# Substitutions in a minibinder against Sigma-W factor

The target is Sigma-W factor from Burkholderiales, possibly a single domain of the protein.

Target sequence: MEGNPDERPDRAAMRTELRTLMEACIDALPEAFRTVFMLRAVEEMSVEEVSVALGLPEATVRTRFFRARGLLREGLARDIDHAMADAFSFDGARCDRIVAGVMARLASHDGAVGP

Starting binder: PSAEELEKKVKEMIEKYVKEKLEKGEISEEEAEELKEKLYNPLIFFIDNSYLSGKVSEEALKLLRLLAIIFQ

Folding the sequences together gives this model.
Amino acid sequence: MEGNPDERPDRAAMRTELRTLMEACIDALPEAFRTVFMLRAVEEMSVEEVSVALGLPEATVRTRFFRARGLLREGLARDIDHAMADAFSFDGARCDRIVAGVMARLASHDGAVGP
Amino acid sequence: PSAEELEKKVKEMIEKYVKEKLEKGEISEEEAEELKEKLYNPLIFFIDNSYLSGKVSEEALKLLRLLAIIFQ
């Protein structure tokens, strides 16, 4: 019955894990760097447009974008192995490490303990 | 740009990133190979999944585009 080549469930899970990891890395950026990164990379605004929108010198926009990318590269390099390993295996220790990182971020926001 | 073109660009930029860290003495040659493999395998797997489906979702293209930017 499984002859559908569109997208296997394990690969759909891996896409979701990569997206989740990237979102987490972006959320971990200092706000000033995250804002510039989102406007430049996601909203595709020019340096000039971001400079006007945020009231920052163009040089500052360029520097923050450069530094944001560096921080994201390091975050991805640190965590991508664990994210992909979880998709292929049920390694409780690695899952616990990822969960602990998420819980630490949630605890810093107060009242994020939920369901 | 096609997903294949984005994949090639991302791979080239990962190699440049790893090479720069090696040249700065931040990692050893062994660590450089480990880092390349650590970054390549998940990305190649993700891209292969997109191509095998015969359709590349907007989400997959967005993720590939962000990766190319991050490693630029």

All structures and binding outcomes here are computed predictions, not measurements.

## The binder's central loop and helix 3

The binder with N49→D + L66→M should bind the target about as avidly as the baseline, which is the starting design. That design has no well-defined position on the target. In the mutant, loop residue D49 grazes target R15, and M66 in helix 3 rests against target M22 and F37. A flexible, nonpolar methionine suits such neighbours, but the pair brings no net gain and is not kept.

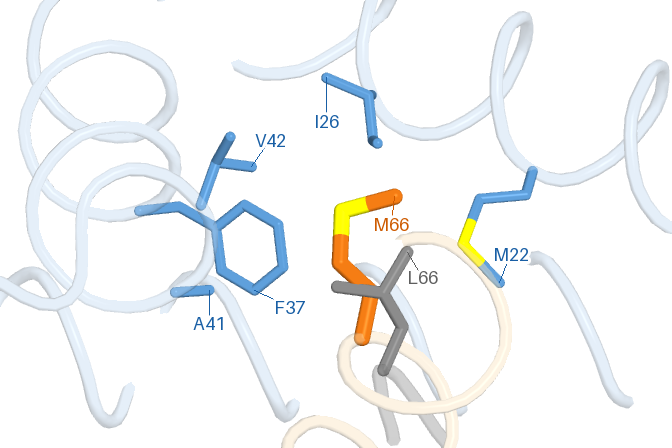
L66→M near target M22, F37 and V42, with the old side chain gray, the new one orange and target residues blue. In every panel, a dashed line is a polar contact in that particular model; only those that persist from model to model count as bonds in the text.

P42→I + N49→E + E59→A is likely a setback. The mutant replaces a proline in helix 2, adds an acid to the loop and removes one from helix 3. Neither it nor the baseline docks convincingly, so contacts cannot show which substitution is responsible.

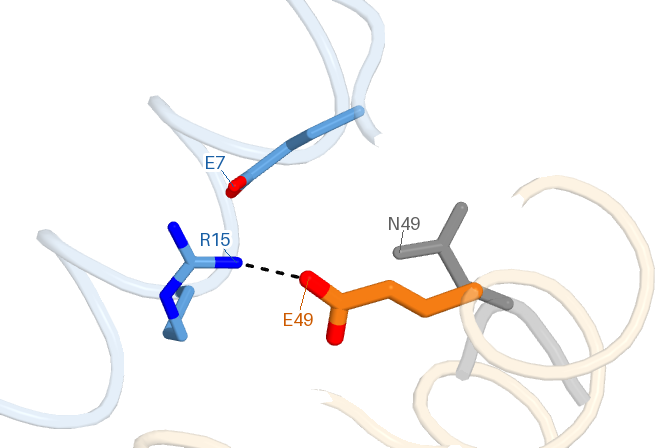
N49→E with target E7 and R15.

For the E59→Y + L67→I mutant, the interface is predicted to bind worse. Helix 3 trades a negative charge for an aromatic ring and a leucine for its β-branched isomer, which is less favourable in helices. No dependable binding mode emerges to test either effect.

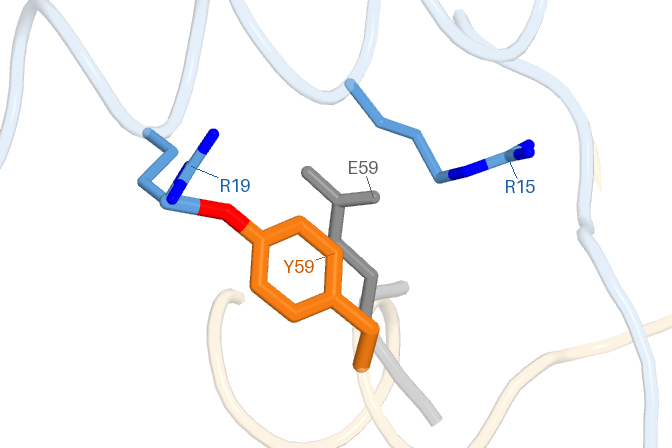
E59→Y with target R15 and R19.

The binder with L66→M + L67→R should bind less avidly than the baseline, and its placement remains uncertain. M66 also appears in the neutral first mutant, so suspicion falls on the charge introduced at position 67, although that substitution is not tested alone.

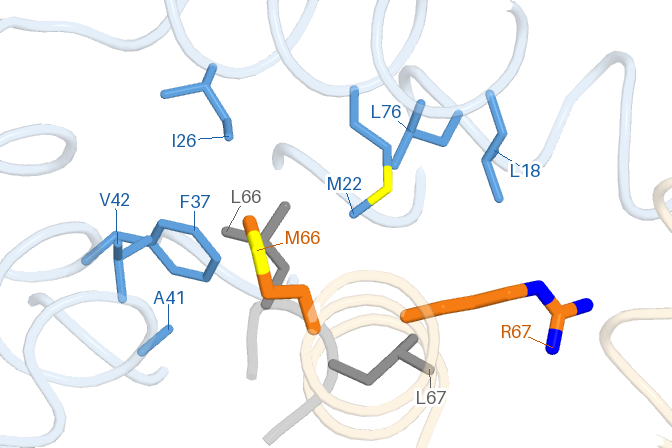
L66→M + L67→R among target L18, M22, F37 and L76.

E59→N + L66→Y is probably a step backward. Asparagine keeps position 59 polar but removes its charge, while tyrosine puts a larger, rigid side chain at 66. The model finds no reliable arrangement of the two proteins, leaving the cause open.

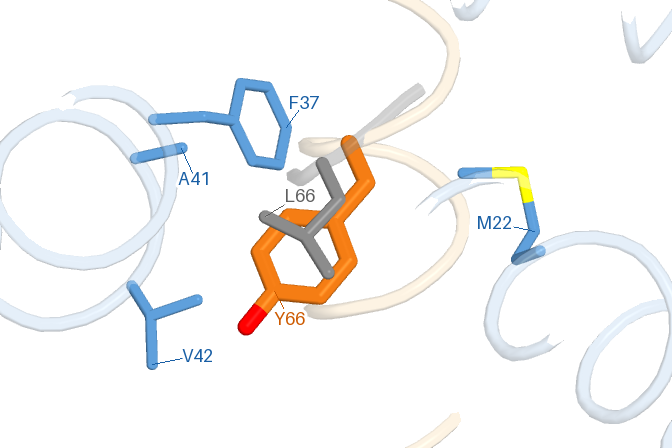
L66→Y beside target M22, F37, A41 and V42.

## The binder's C-terminal end

With I70→D + Q72→H, the interface is expected to bind worse. Aspartate replaces a hydrophobic side chain near the end of helix 3, and histidine alters the terminal residue. The loss of nonpolar surface may matter, but no contacts can be assigned with confidence.

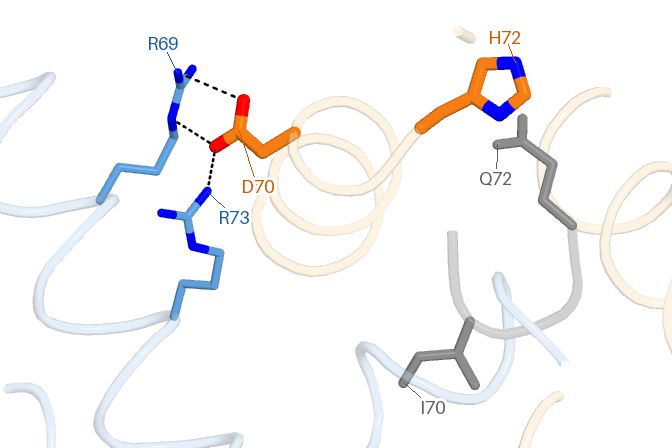
I70→D + Q72→H with target R69 and R73.

The L52→K + F71→N mutant should hold the target less tightly than the baseline. Both substitutions turn hydrophobic residues polar, one in the central loop and one in helix 3. The binder still lacks a settled position, so their effects cannot be separated.

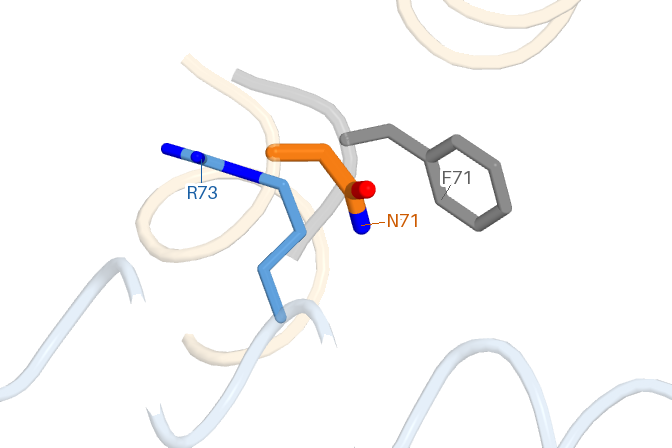
F71→N next to target R73.

L66→W + F71→D is likely detrimental. Helix 3 gains the bulkiest side chain at 66 and exchanges a ring for an acid at 71. Crowding or lost nonpolar packing could each contribute, but the predicted complex is too uncertain to say.

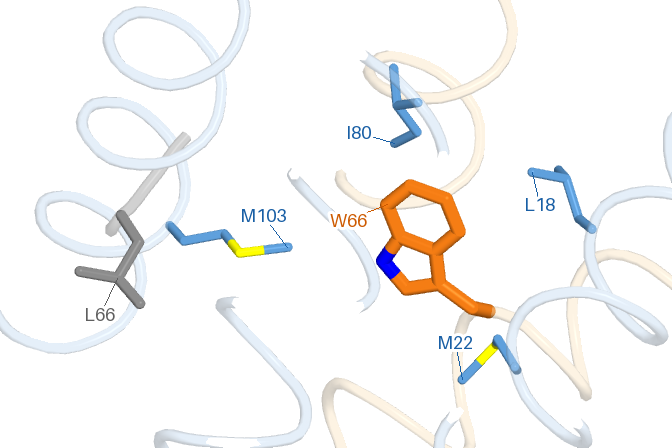
L66→W with target L18, M22, I80 and M103.

For L67→F + I70→K, the predicted interface is again weaker and poorly defined. Phenylalanine enlarges the hydrophobic side chain at 67, while lysine places a charge at 70. As with aspartate, a charge there accompanies a decline, though each time alongside another substitution. The starting design remains the baseline.

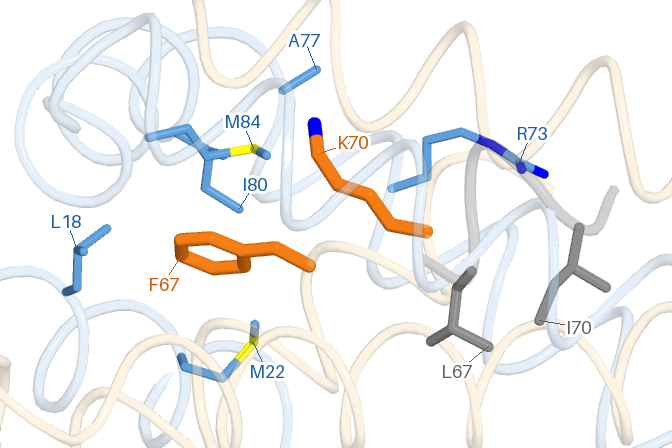
L67→F + I70→K with target L18, M22, R73 and I80.

## Helix 2 and its neighbours

The binder with F46→L + L67→F should bind far more avidly than the baseline. A well-defined complex appears, in which L46 of helix 2 lies against target R15 and L18, and F67 of helix 3 against target M22 and L76. Leucine may fit where a rigid ring could not, while the larger F67 may fill more of the hydrophobic surface. F67 did not help when paired with K70, so it is not sufficient in every setting. This mutant becomes the baseline.

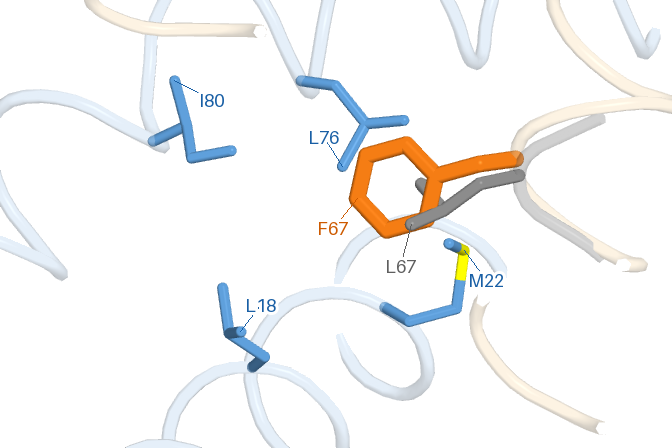
L67→F among target L18, M22, L76 and I80.

K38→F + L46→F is likely a severe setback. In the baseline, K38 lies along target I80 and D81, with a charge suited to the aspartate, and L46 meets target R15 and L18. With rings at both helix 2 positions, the defined binding mode disappears. This fits a preference for leucine at 46, but losing the lysine could equally be responsible.

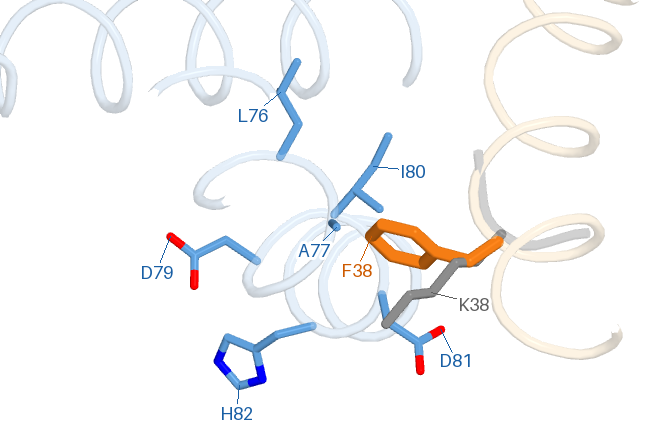
K38→F near target A77, I80 and D81.

For the F45→Y + Y51→G mutant, the interface is predicted to bind better. F45 in helix 2 touches target M14, M84 and F88, whereas Y45 sits against target R11 and M14. The hydroxyl may suit a site where nonpolar surface borders an arginine. Loop position 51 has no lasting target contact before or after, though glycine could help by letting the loop relax. Both substitutions are carried forward, with the credit undivided.

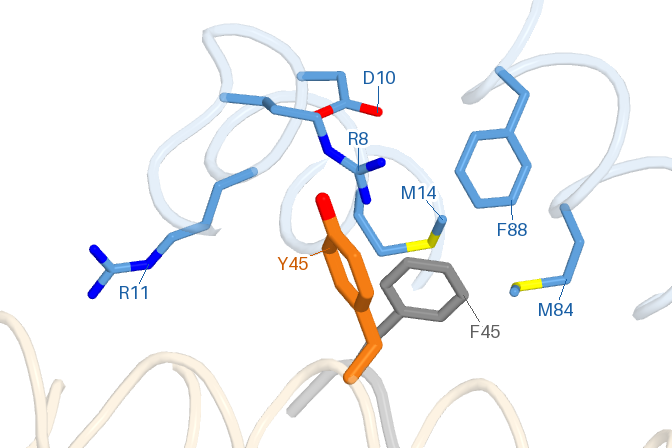
F45→Y with target R11, M14, M84 and F88.

## Helix 1 and the face of helix 2

The binder with Y17→F + P42→A + I47→S should bind about as avidly as the baseline. In helix 1, Y17 rests on target R73 and hydrogen-bonds to target E74; F17 gives up that bond but touches target R73 and A77. P42 contacts target L18, I80 and M84, of which the smaller A42 retains only L18. Position 47 makes no persistent target contact.

Elsewhere, Y45 gains target L18, but K38 loses a hydrogen bond to the backbone of target A77, L46 leaves target R15 and I70 leaves target M22. Gains and losses may cancel, and the baseline stands.

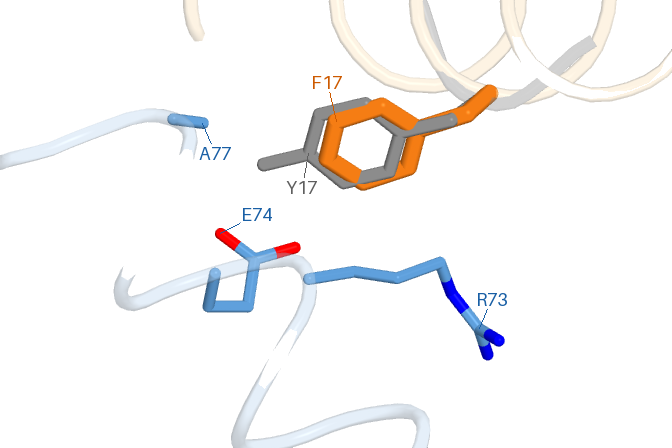
Y17→F beside target R73, E74 and A77.

Y17→F + Y40→F + P42→A is likely a change for the worse. F17 now lies against target R73, E74 and A77, while A42 again keeps only target L18, and the same K38, L46 and I70 contacts are lost. This mutant differs from the previous one only at helix 2 positions 40 and 47, neither of which steadily touches the target. The poorer result may therefore be indirect, and the contacts do not settle its cause.

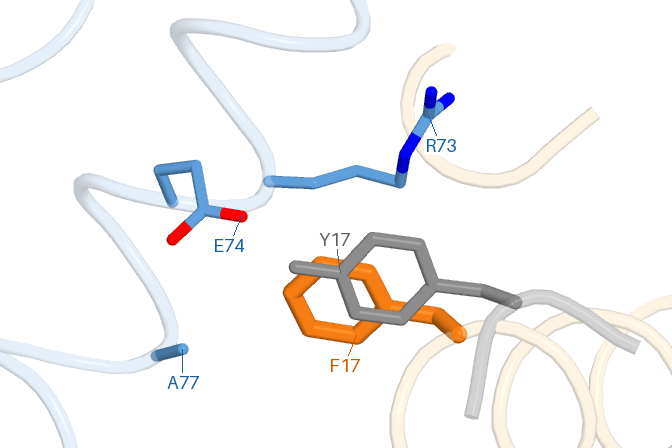
Y17→F with target R73, E74 and A77.

With K38→I + Y45→L + F67→L, the interface is expected to bind far worse. Isoleucine cannot reproduce the salt bridge from K38 to target D81 or a side-chain hydrogen bond to the backbone of target A77. The leucines replace the rings that cover target R11 and M14 (Y45) and target M22 and I80 (F67). The binder no longer docks convincingly, and any of these changes could contribute.

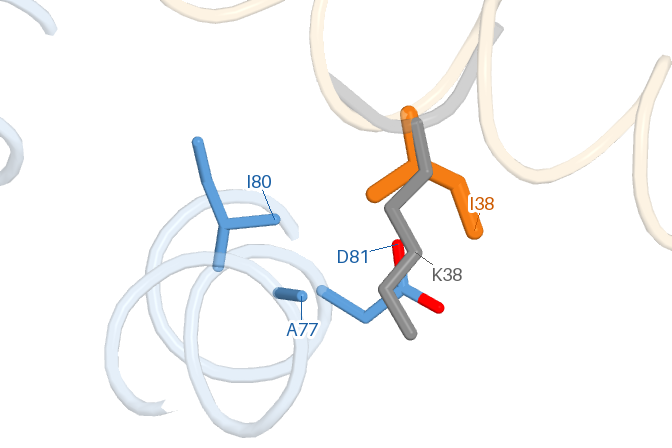
K38→I near target A77, I80 and D81.

The P42→A + L52→T + L66→K mutant should bind much less avidly than the baseline. A42 keeps target L18 and I80 but loses M84, and T52 loses the leucine's contact with target D6. Where L66 nestles against target M22 and F37, K66 only skims target M22 and V42. Y45 picks up target M84, but L39 leaves target I80, L46 leaves target R15, and K38 again loses its bond to target A77. Because A42 also occurs in a neutral mutant, a charge on the nonpolar patch at 66 is a plausible main cause, though not an isolated one.

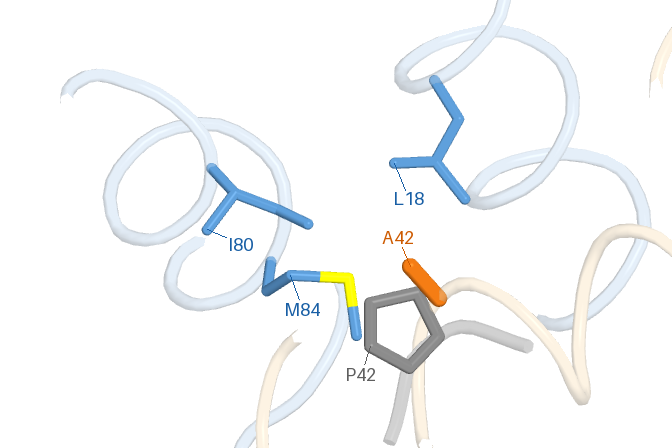
P42→A with target L18, I80 and M84.

M13→G + Y17→F + V56→M is likely an improvement. F17 exchanges the tyrosine's hydrogen bond for packing across target R73, E74 and A77, while L39 loses target I80. Neither position 13 in helix 1 nor position 56 in the loop steadily contacts the target. F17 has now appeared in neutral, poorer and better mutants, and only here is P42 intact. Retaining the proline may let a benefit show, or G13 and M56 may act indirectly. All three substitutions join the baseline.

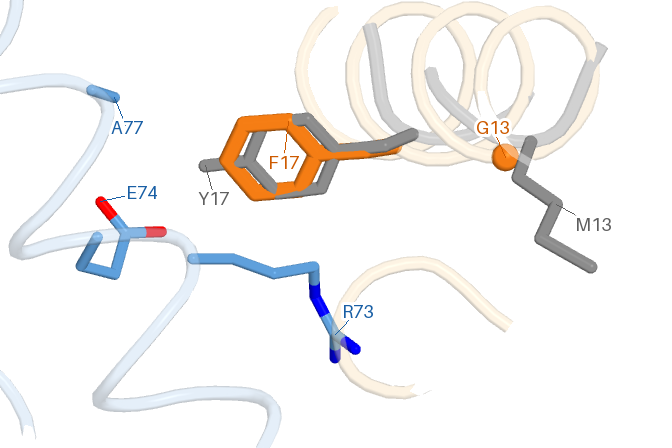
Y17→F + M13→G, shown with target R73, E74 and A77.

## The edge facing target R11, R15 and R19

For the S57→L + E59→L mutant, predicted binding is far worse. Loop residue S57 only brushes target R15, but E59 in helix 3 forms a salt bridge with target R19. Leucines remove that charge pairing and present nonpolar groups to the arginines, and the defined complex is lost. The missing bridge is a reasonable explanation, although added bulk at 57 may also interfere.

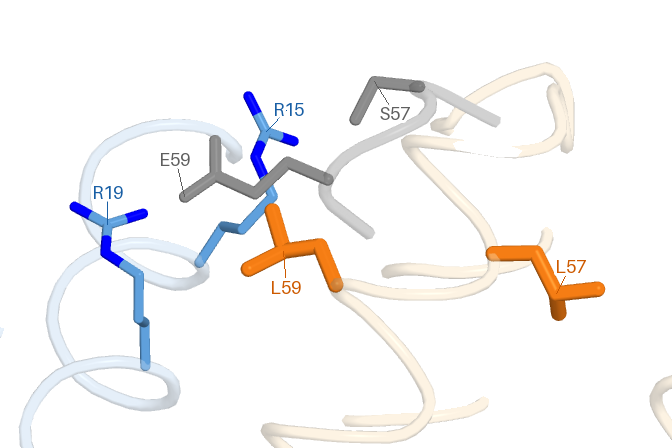
S57→L + E59→L facing target R15 and R19.

The binder with Y45→S + E59→W + F71→T should bind far less avidly than the baseline. Y45 covers target M14 and M84 and makes a backbone hydrogen bond with target R11, E59 pairs with target R19, and F71 rests on target R73. Serine and threonine are probably too small to replace the rings, and tryptophan cannot form the salt bridge. No reliable placement remains, and the baseline is unchanged.

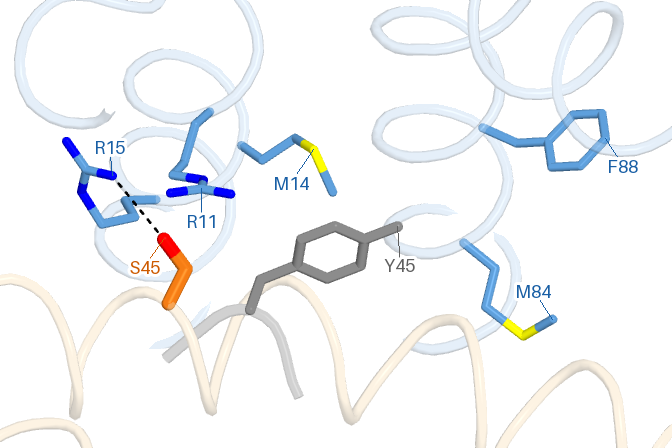
Y45→S with target R11, M14, M84 and F88.

## The resulting complex

The best design overall carries M13→G + Y17→F + F45→Y + F46→L + Y51→G + V56→M + L67→F. It has a confidently modelled interface and is predicted to bind far better than the starting design.

Final binder: PSAEELEKKVKEGIEKFVKEKLEKGEISEEEAEELKEKLYNPLIYLIDNSGLSGKMSEEALKLLRLFAIIFQ

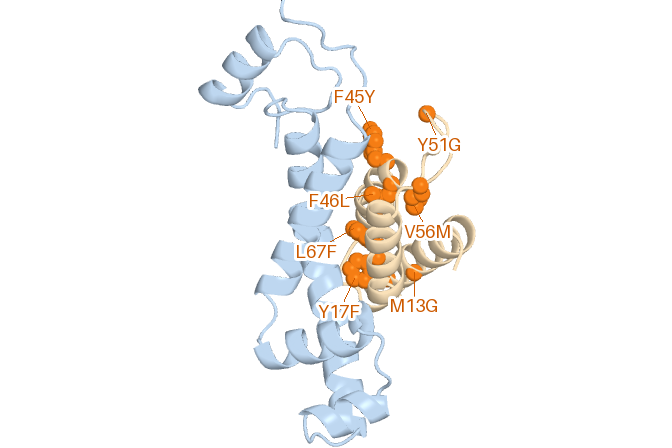
The final complex, with the target pale blue, the binder pale orange and side chains that differ from the start as orange spheres.

## What the target wants from a binder

The predictions favor a hydrophobic centre supplied by binder helices 2 and 3. P42 covers target L18, I80 and M84, and L46 meets target R15 and L18. L66, F67 and I70 gather around target M22, with F67 reaching target L76 and I70 reaching target F37, L72 and L76. Leucine at 46 together with phenylalanine at 67 gives the largest predicted gain.

Around this centre, the models favor aromatic rings: Y45 against target M14 and M84, and F17 and F71 against target R73. They also favor complementary charges at the rim, with E59 opposite target R19 and K38 beside target D81. Binder K21 and R65 form salt bridges with target E74 and E44, respectively, though neither is varied here.

The predictions argue against charges at binder positions 66, 67 and 70, large rings at 66, small polar residues at 45 and 71, and loss of the charge at 38 or 59. Alanine at 42 covers less of the target and appears in no improved mutant. Since every mutant combines substitutions, these preferences are inferences from recurring patterns and modelled contacts.